The binder covered a patch of the methyltransferase NNMT/PNMT/TEMT formed mainly by two helical stretches and a loop. Arginines stood out from this surface, with small side chains such as alanine and serine between them.

Target sequence: MNADVSWAAFDPIAYVDHNYRDLQAEDAEILSIIRDHFGDHFPRRAGRPVTGIDVGAGANLYPALAMLPWCDEITLFERSSANVRYLRSQVAAYDGNWDQFWRVLCKKEAYGALDMDPRARFRDVVGVQAGDLFDLVQHEGRWSMGTMFFVAESMTSSRAEFDRGVECFLRALAPGAPFAAAFMEHSKGYHAGEHFFPACDVGEEEVSASLERFTDDFTSVRLKSSAAVRDGYSGMIVAYGRRNSDSRIPLLGG

The starting design was a helical minibinder of 64 residues: MKYEDMTEEDKDEVSEAFFDRMKEAGKENEGNEEKLEAERKVFNYLMSLPDKEMIEIMNDYMAQ

Predicted structure:
């Protein structure tokens, strides 16, 4: 279990500079998918409070930006103390590199027609909560929408723990809540600082099987990267839909 | 409290309080890109420091 890993050596500024200084084509495609999913769901739901969660936010603001217009409150849920401090600094005043992500969102009419200042709104509605994915068991049904990008397969090499992580995420969402999740396809693992972290080797079949337990329907899209084969994974899987409407007795207890 | 006596929870509380205060101050700077950019540079510098130096600066600021 990756719980014993020291995240203190992680450098969010360097990570952002490497991965998010420029909007990569793969991230733009993912962002467009979740934009369309959430933008189609919410514009006609005025009058009810909406709470969002981004699970394992890391040093990445774009899932929260995609939820921003629809939520009265957004929780960035992150384990790493270095990432938590980075996120809090960005809630106060996020850097200009994130503007290109907001521009992609605004190409959809539901976002682009909104009369709002995204920086001011981010400051007002986004908060950061330190915590582990498995701690979400304490928060069943807490959020009205959610995202989990590249977390469950990256925190463990165990299939059982991968499935547990997906369960913890989806059970944290209210019945019927829209979600979007992304996974590295067939990941060998990754480096953070000088440490190597093994990952869970999952493909579309394993992801779908894990999600089916907690969704009535969802869409799964496989995204290829021209460089992915040589970088220790074969692609990305984006899944989106809604948590099932039927609150059943949990299979695992807990 | 000295850094050496702080738990991880204590450090998180100091940093949270610091950025909550900065968040409120930043509302005064809405629409002023020059001041917002200066603020971001201060945050980035702070985030680049060793943990002890970072927390001590935040703690000293909050004690004023």
């Amino acid at each position: 279990m990756n719980a014993d890993v020291s995240w203190a050596a992680f450098d969010p500024i360097a990570y952002v500079d490497h991965n998010y200084r420029d909007l990569q084509a793969e991230d733009a495609e993912i962002l467009s998918i979740i934009r369309d999913h959430f933008g189609d769901h919410f514009p006609r739901r005025a009058g009810r409070p909406v709470t969002g969660i981004d699970v394992g936010a890391g040093a990445n603001l774009y899932p929260a930006l995609a939820m921003l217009p629809w939520c009265d409150e957004i929780t960035l849920f992150e384990r790493s103390s270095a990432n938590v401090r980075y996120l809090r600094s960005q809630v106060a005043a996020y850097d200009g590199n994130w503007d290109q992500f907001w521009r992609v969102l605004c190409k959809k009419e539901a976002y682009g027609a909104l009369d709002m200042d995204p920086r001011a709104r981010f400051r007002d509605v986004v908060g950061v909560q330190a915590g582990d994915l498995f701690d979400l068991v304490q928060h069943e049904g807490r959020w009205s929408m959610g995202t989990m990008f590249f977390v469950a397969e990256s925190m463990t090499s165990s299939r059982a723990e991968f499935d547990r992580g997906v369960e913890c995420f989806l059970r944290a969402l209210a019945p019927g809540a829209p979600f979007a999740a992304a996974f590295m396809e067939h990941s060998k693992g990754y480096h953070a600082g000088e440490h190597f972290f093994p990952a869970c080797d999952v493909g579309e079949e394993e992801v779908s099987a894990s999600l089916e337990r907690f969704t009535d329907d969802f869409t799964s899209v496989r995204l290829k990267s021209s460089a992915a084969v040589r970088d220790g994974y074969s692609g990305m899987i984006v899944a989106y839909g809604r948590r099932n409407s039927d609150s059943r007795i949990p299979l695992l207890g807990g | 409290m000295k850094y050496e006596d702080m738990t991880e929870e204590d450090k998180d509380e100091v940093s949270e309080a610091f950025f909550d205060r900065m968040k409120e101050a930043g509302k005064e700077n809405e629409g002023n890109e020059e001041k917002l950019e200066a603020e971001r540079k201060v945050f980035n510098y702070l985030m680049s420091l060793p943990d002890k130096e970072m927390i001590e600066i935040m703690n000293d600021y909050m004690a004023q």

On the target, Arg85, Arg88, Ser89 and Ala92 lay along one helix, Ala93 to Asp95 in the following loop, and Arg119, Arg123 and Asp124 on another helix. Each design below was made from the best one so far, called the reference, and compared with it. All structures and outcomes came from computation, and none was measured in the lab.

## Design 1: Lys27 to Ser

Lys27, in the binder's first helix, only grazed the target's Arg123 and Asp124. Shortening it to serine brought a predicted loss. The variant could not be placed reliably on the target, and such faint original contacts offered little explanation.

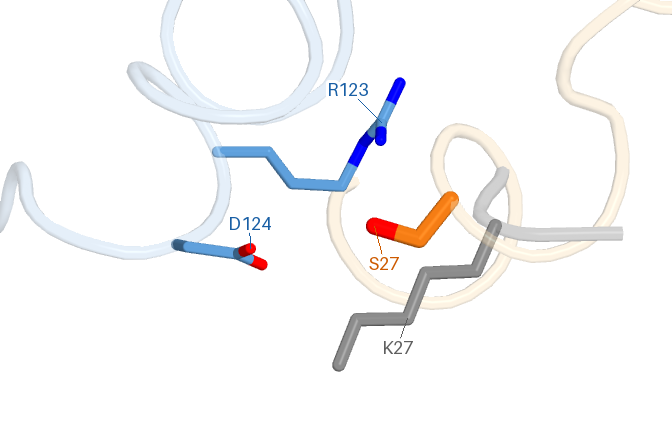
Lys27 to Ser overlaid on the reference pose near Arg123 and Asp124, with the old side chain gray, the new one orange and target residues blue. Dashes in these pictures mark polar contacts in a single prediction; the discussion ignores those that don't recur across predictions.

## Design 2: Glu16 to Asp, Lys23 to Ile, Met54 to Trp

The binder's Glu16 rested on target Arg88, its Lys23 on Ala92 and Arg123, and its Met54 on Arg85. With all three replaced, computed binding went down. No dependable pose emerged, though shorter or stiffer side chains may have adapted less well to the target's arginines.

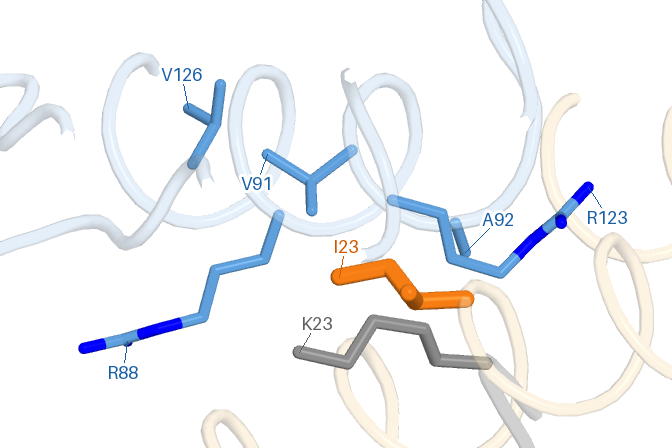
Lys23 to Ile overlaid on the reference pose, near target Arg88, Ala92 and Arg123.

## Design 3: Glu16 to Gln, Lys23 to Glu, Glu30 to Lys

These edits neutralized Glu16 beside target Arg88 and reversed the charges of Lys23, which lay against target Arg123, and Glu30, which formed a salt bridge with it. The result was a predicted loss, with the binder's placement uncertain. Lys30 may have repelled the arginine that glutamate had attracted, but that edit was not tested alone.

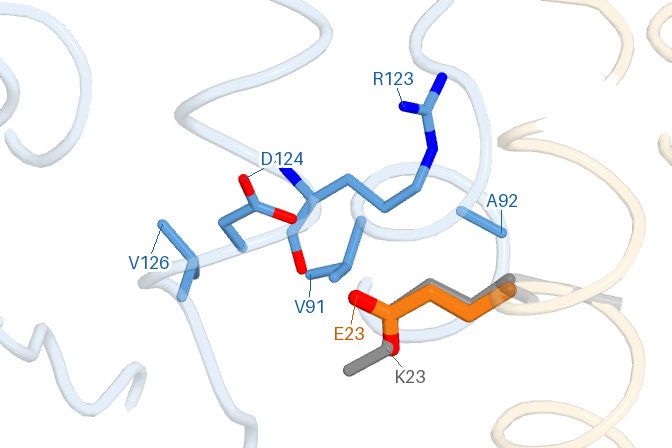
Lys23 to Glu on the reference pose, with target Ala92, Arg123 and Asp124.

## Design 4: Lys23 to Arg

This edit kept the positive charge next to target Ala92 and Arg123 while broadening the side chain's tip. Computed binding fell, and the complex was too uncertain to show why. Charge alone was apparently not enough in this setting.

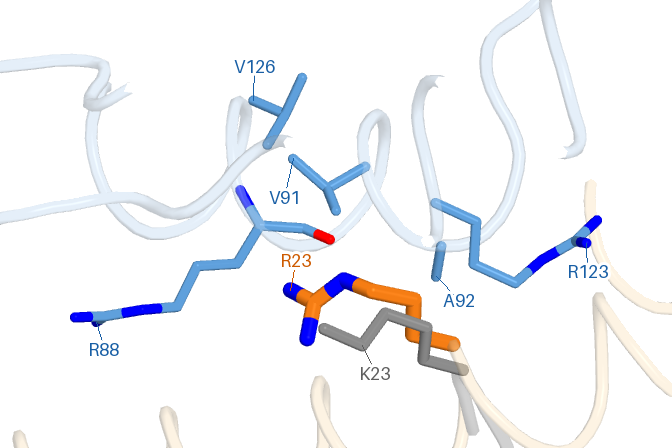
Lys23 to Arg on the reference pose, among target Val91, Ala92 and Arg123.

## Design 5: Ser15 to Trp, Arg40 to Lys, Met47 to Asp

In the reference, Ser15 touched target Arg85, Arg40 lay along the target's loop, and Met47 met target Ile13 and Arg85. Together the edits gave a predicted loss and no trustworthy pose. Tryptophan may have crowded a small site, or aspartate may have been too polar beside isoleucine.

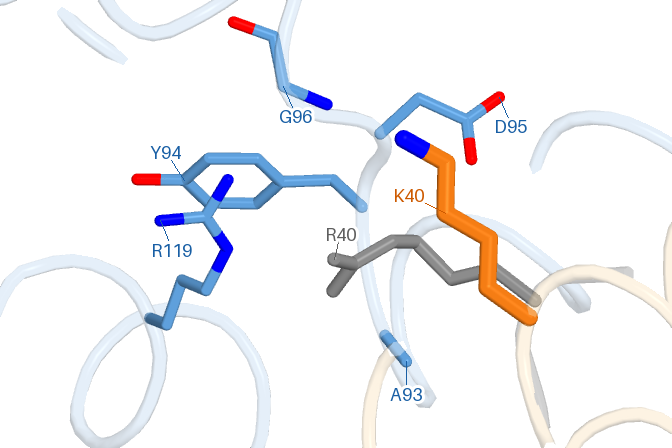
Arg40 to Lys superimposed on the reference, by target Ala93, Tyr94, Asp95 and Arg119.

## Design 6: Lys23 to Leu, Lys27 to Glu, Phe43 to Thr

Both binder lysines sat near target Arg123, while Phe43, in the binder's second helix, pressed on target Ser89 and Ala92. Computed binding dropped. The new contacts could not be read with confidence, and any of the edits could have been responsible.

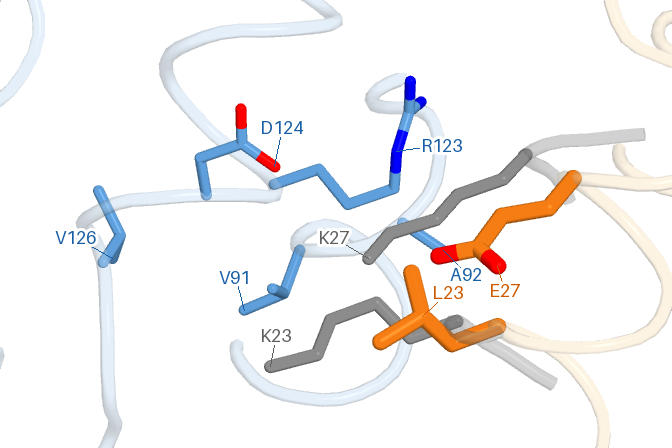
Lys23 to Leu and Lys27 to Glu, with target Ala92, Arg123 and Asp124.

## Design 7: Lys23 to Tyr

An aromatic ring replaced the flexible lysine lying against target Ala92 and Arg123. A predicted loss followed, without a settled binding position. The ring may have been too rigid to follow the lysine's path.

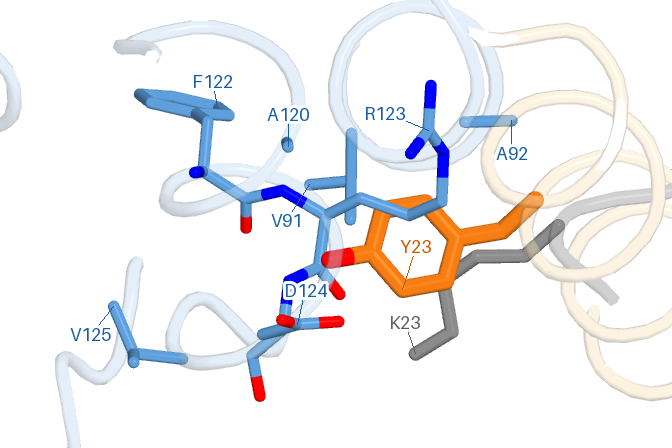
Lys23 to Tyr on the reference pose, near target Ala92, Ala120 and Arg123.

## Design 8: Glu16 to Met, Arg40 to Trp, Asp51 to Leu

Three charged binder residues became hydrophobic: Glu16 beside target Arg88, Arg40 near the like charge of target Arg119, and Asp51, which paired with target Arg85. Computed binding went down, leaving no clear pose. Any relief from repulsion was perhaps outweighed by removing acids from an arginine-rich interface.

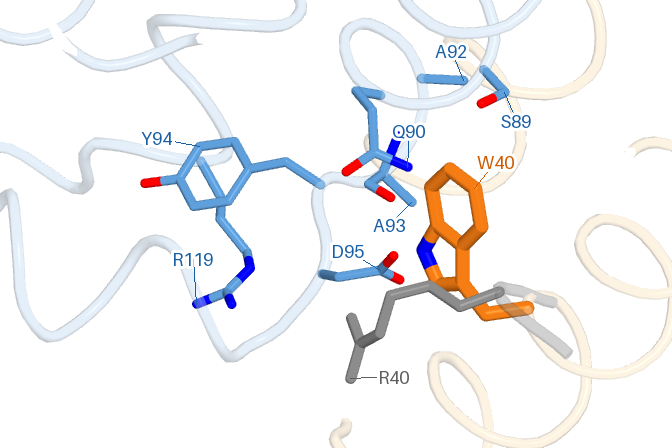
Arg40 to Trp overlaid on the reference, beside target Ala93, Tyr94, Asp95 and Arg119.

## Design 9: Asp12 to Phe, Lys23 to Arg, Phe43 to Leu

The binder's Asp12 formed a salt bridge with target Arg88, and its Lys23 and Phe43 both touched target Ala92. This combination produced a predicted loss and an unreliable pose. It removed a charge pair and included the arginine that had fared poorly alone, so it said little about the leucine.

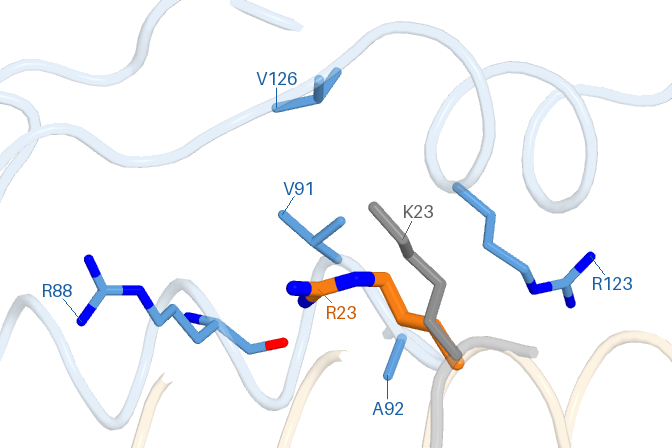
Lys23 to Arg superimposed on the reference, near target Arg88, Ala92 and Arg123.

## Design 10: Asp12 to Gln, Lys23 to His, Asp51 to Leu

Asp12 and Asp51 had paired with the target's Arg88 and Arg85 respectively, and Lys23 had leaned on its Arg123. Computed binding declined. With no firm pose to inspect, the missing negative charges were a plausible cause, though histidine could also have contributed.

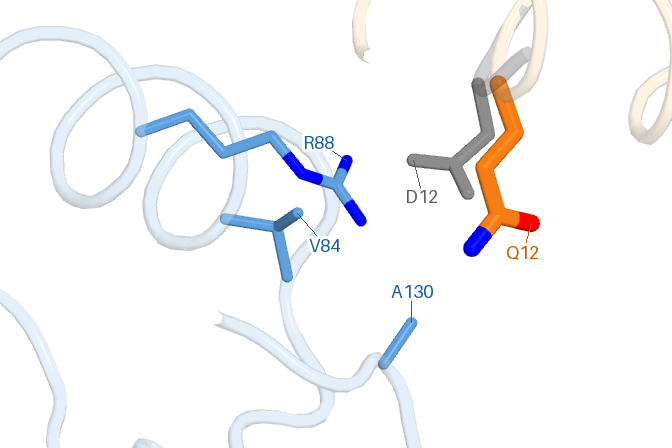
Asp12 to Gln on the reference pose, with target Val84, Arg88 and Ala130.

## Design 11: Asp51 to Trp

Here the only edit was to Asp51, the third-helix residue salt-bridged to target Arg85. It led to a predicted loss, and the binder's position became doubtful. Either the vanished charge or the added bulk could have accounted for this.

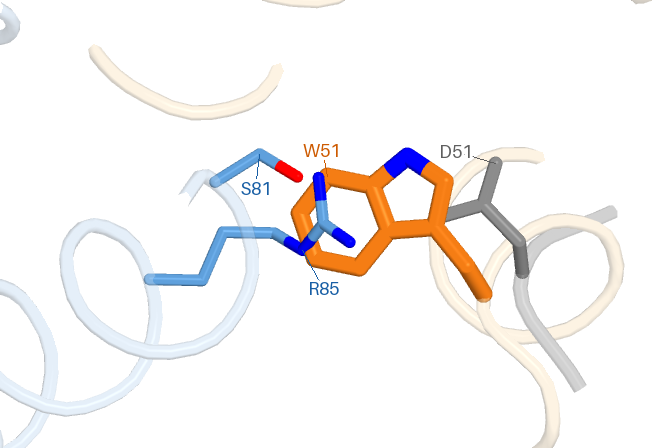
Asp51 to Trp overlaid on the reference, next to target Ser81 and Arg85.

## Design 12: Ser15 to Asp, Arg40 to Pro, Met47 to Val

The binder's Ser15 and Met47 both contacted target Arg85, and its Arg40 covered target Ala93 to Asp95. Computed binding went down, with no convincing arrangement of the complex. Proline may have disturbed the binder's second helix, and valine lacks methionine's reach.

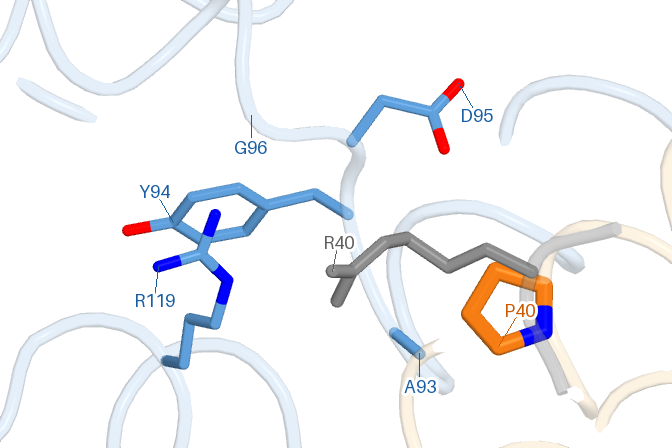
Arg40 to Pro on the reference pose, by target Ala93, Tyr94, Asp95 and Arg119.

## Design 13: Phe43 to Leu

The ring of Phe43 had rested on target Ser89 and Ala92. Exchanging it for leucine gave a large predicted gain, and this design became the reference.

Leu43 only brushed target Ser89, Ala92 and Ala93, but contacts appeared elsewhere. The binder's Phe19 met target Arg85, its Arg40 settled against target Arg119, and its Gly26 backbone hydrogen-bonded to target Arg123. The smaller side chain probably let the surrounding helices seat better. The same edit had been present in design 9, where its companions apparently masked the benefit.

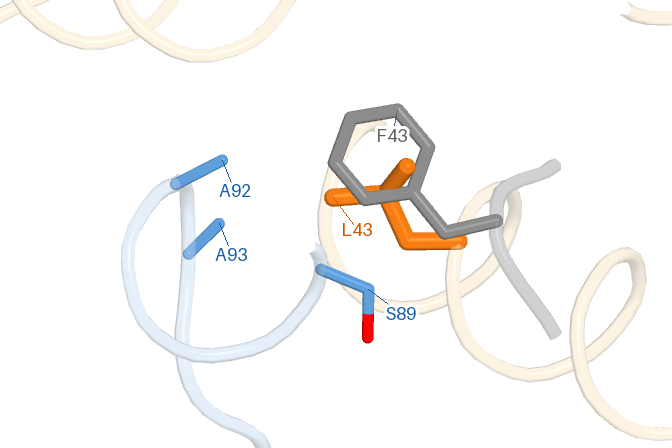
Phe43 to Leu, facing target Ser89, Ala92 and Ala93.

## Design 14: Lys11 to Asp, Lys23 to Tyr, Ile55 to Ser

In the new reference, Lys11 and Ile55 skimmed target Arg85, while Lys23 lay against target Val91, Ala92 and Arg123. Computed binding fell sharply, and no reliable pose remained. Tyrosine was a suspect, given design 7, but the other edits could not be cleared.

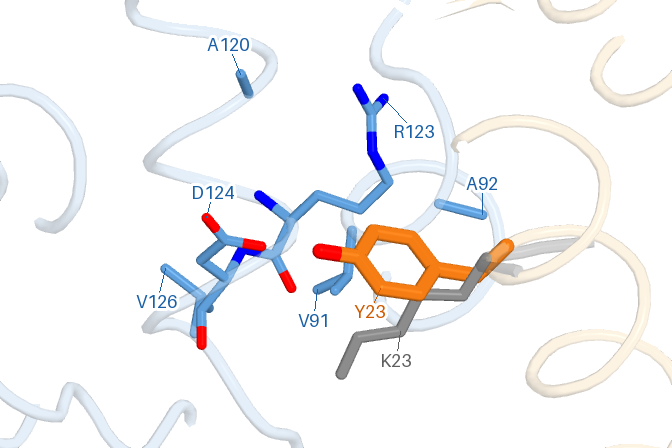
Lys23 to Tyr overlaid on the reference, among target Val91, Ala92 and Arg123.

## Design 15: Lys23 to Arg, Glu39 to Leu, Asn44 to Ser

Lys23 touched target Val91, Ala92 and Arg123. In the binder's second helix, Glu39 sat on target Ala93 and Asn44 hydrogen-bonded to target Asp95. Computed binding went up, and all three edits joined Leu43 in the reference.

Arg23 hydrogen-bonded to the target backbone at Arg123, Asp124 and Val126. Leu39 stayed on target Ala93, plausibly a better partner for a methyl group than glutamate had been, and Ser44 hardly reached target Asp95. Elsewhere, the binder's Asp12 gained a hydrogen bond to target Ser81, while its Gly26 hydrogen bond and Asp51 salt bridge disappeared. Its Glu30 also no longer sat near the like charge of target Asp124. This comparison could not assign the gain to any one edit.

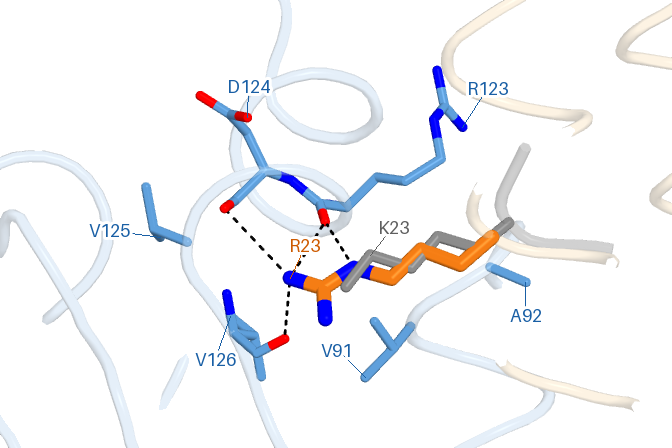
Lys23 to Arg, with target Val91, Arg123, Asp124 and Val126.

## Design 16: Glu8 to Lys

Glu8, early in the binder's first helix, had no consistent contact with the target. Reversing its charge left computed binding about level, so the edit was not kept. Lys8 hydrogen-bonded to target Ser81 and the binder's Asp51 regained its salt bridge to target Arg85, but its Arg40 stopped resting on target Arg119. These changes may have offset each other or simply mattered little.

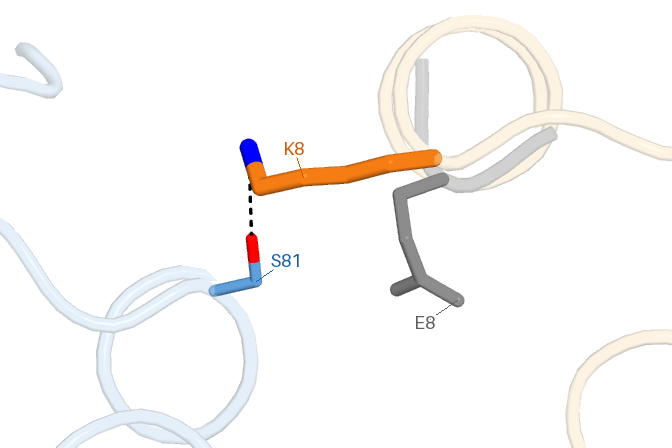
Glu8 to Lys, beside target Ser81.

## Design 17: Arg23 to Lys

This edit restored lysine where arginine had bonded to the target backbone at Arg123, Asp124 and Val126. There was no clear predicted gain or loss, and the reference kept Arg23.

Of those backbone bonds, Lys23 retained only the one to target Arg123. Meanwhile, the binder's Asp51 and Ile55 engaged target Arg85. Arginine's extra hydrogen bonds thus seemed to bring little net benefit, suggesting that the gain in design 15 came from Leu39, Ser44 or both.

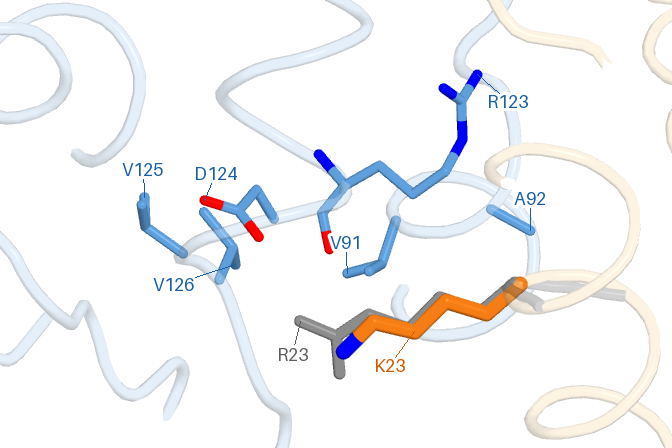
Arg23 to Lys, near target Val91, Arg123, Asp124 and Val126.

## The best design

Design 15 ranked best overall, a large predicted gain over the start, carrying Lys23 to Arg, Glu39 to Leu, Phe43 to Leu and Asn44 to Ser. Its interface was modelled with confidence.

Final sequence: MKYEDMTEEDKDEVSEAFFDRMREAGKENEGNEEKLEALRKVLSYLMSLPDKEMIEIMNDYMAQ

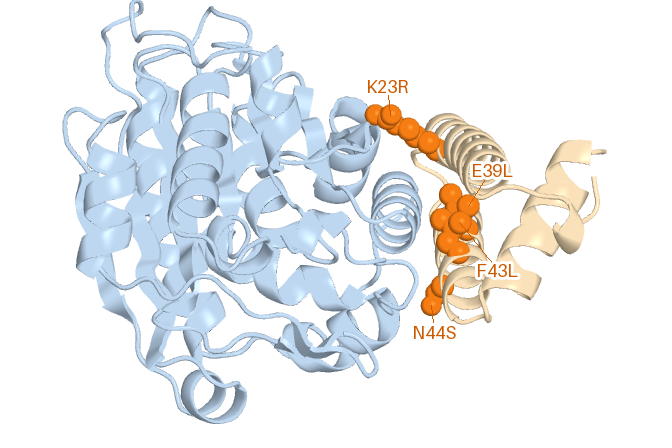
The whole final complex, with the target pale blue, the binder pale orange and side chains that differ from the start as orange spheres.

## What this target wants

The predictions favored acidic binder residues facing the target's arginines: Asp12 with Arg85, Glu16 with Arg88, and Glu30 with Arg123. The binder's small Ser15 hydrogen-bonded to target Arg85, its hydrophobic Phe19 and Met47 covered the target helix around Arg85 and Ser89, and its long Lys27 and Arg40 rested on target Arg123 and Ala93 respectively. Most of these roles were read from the modelled complex and were not isolated by single edits.

The clearest preference was for leucine over phenylalanine at binder position 43, with Leu39 and Ser44 apparently helpful as a pair. Binder position 23 suited a long, positive side chain, either lysine or, once positions 39, 43 and 44 had changed, arginine.

The predictions argued against tyrosine at binder position 23 and, in the starting design, against serine at 27, tryptophan at 51 and combinations that stripped away the acids facing the target's arginines.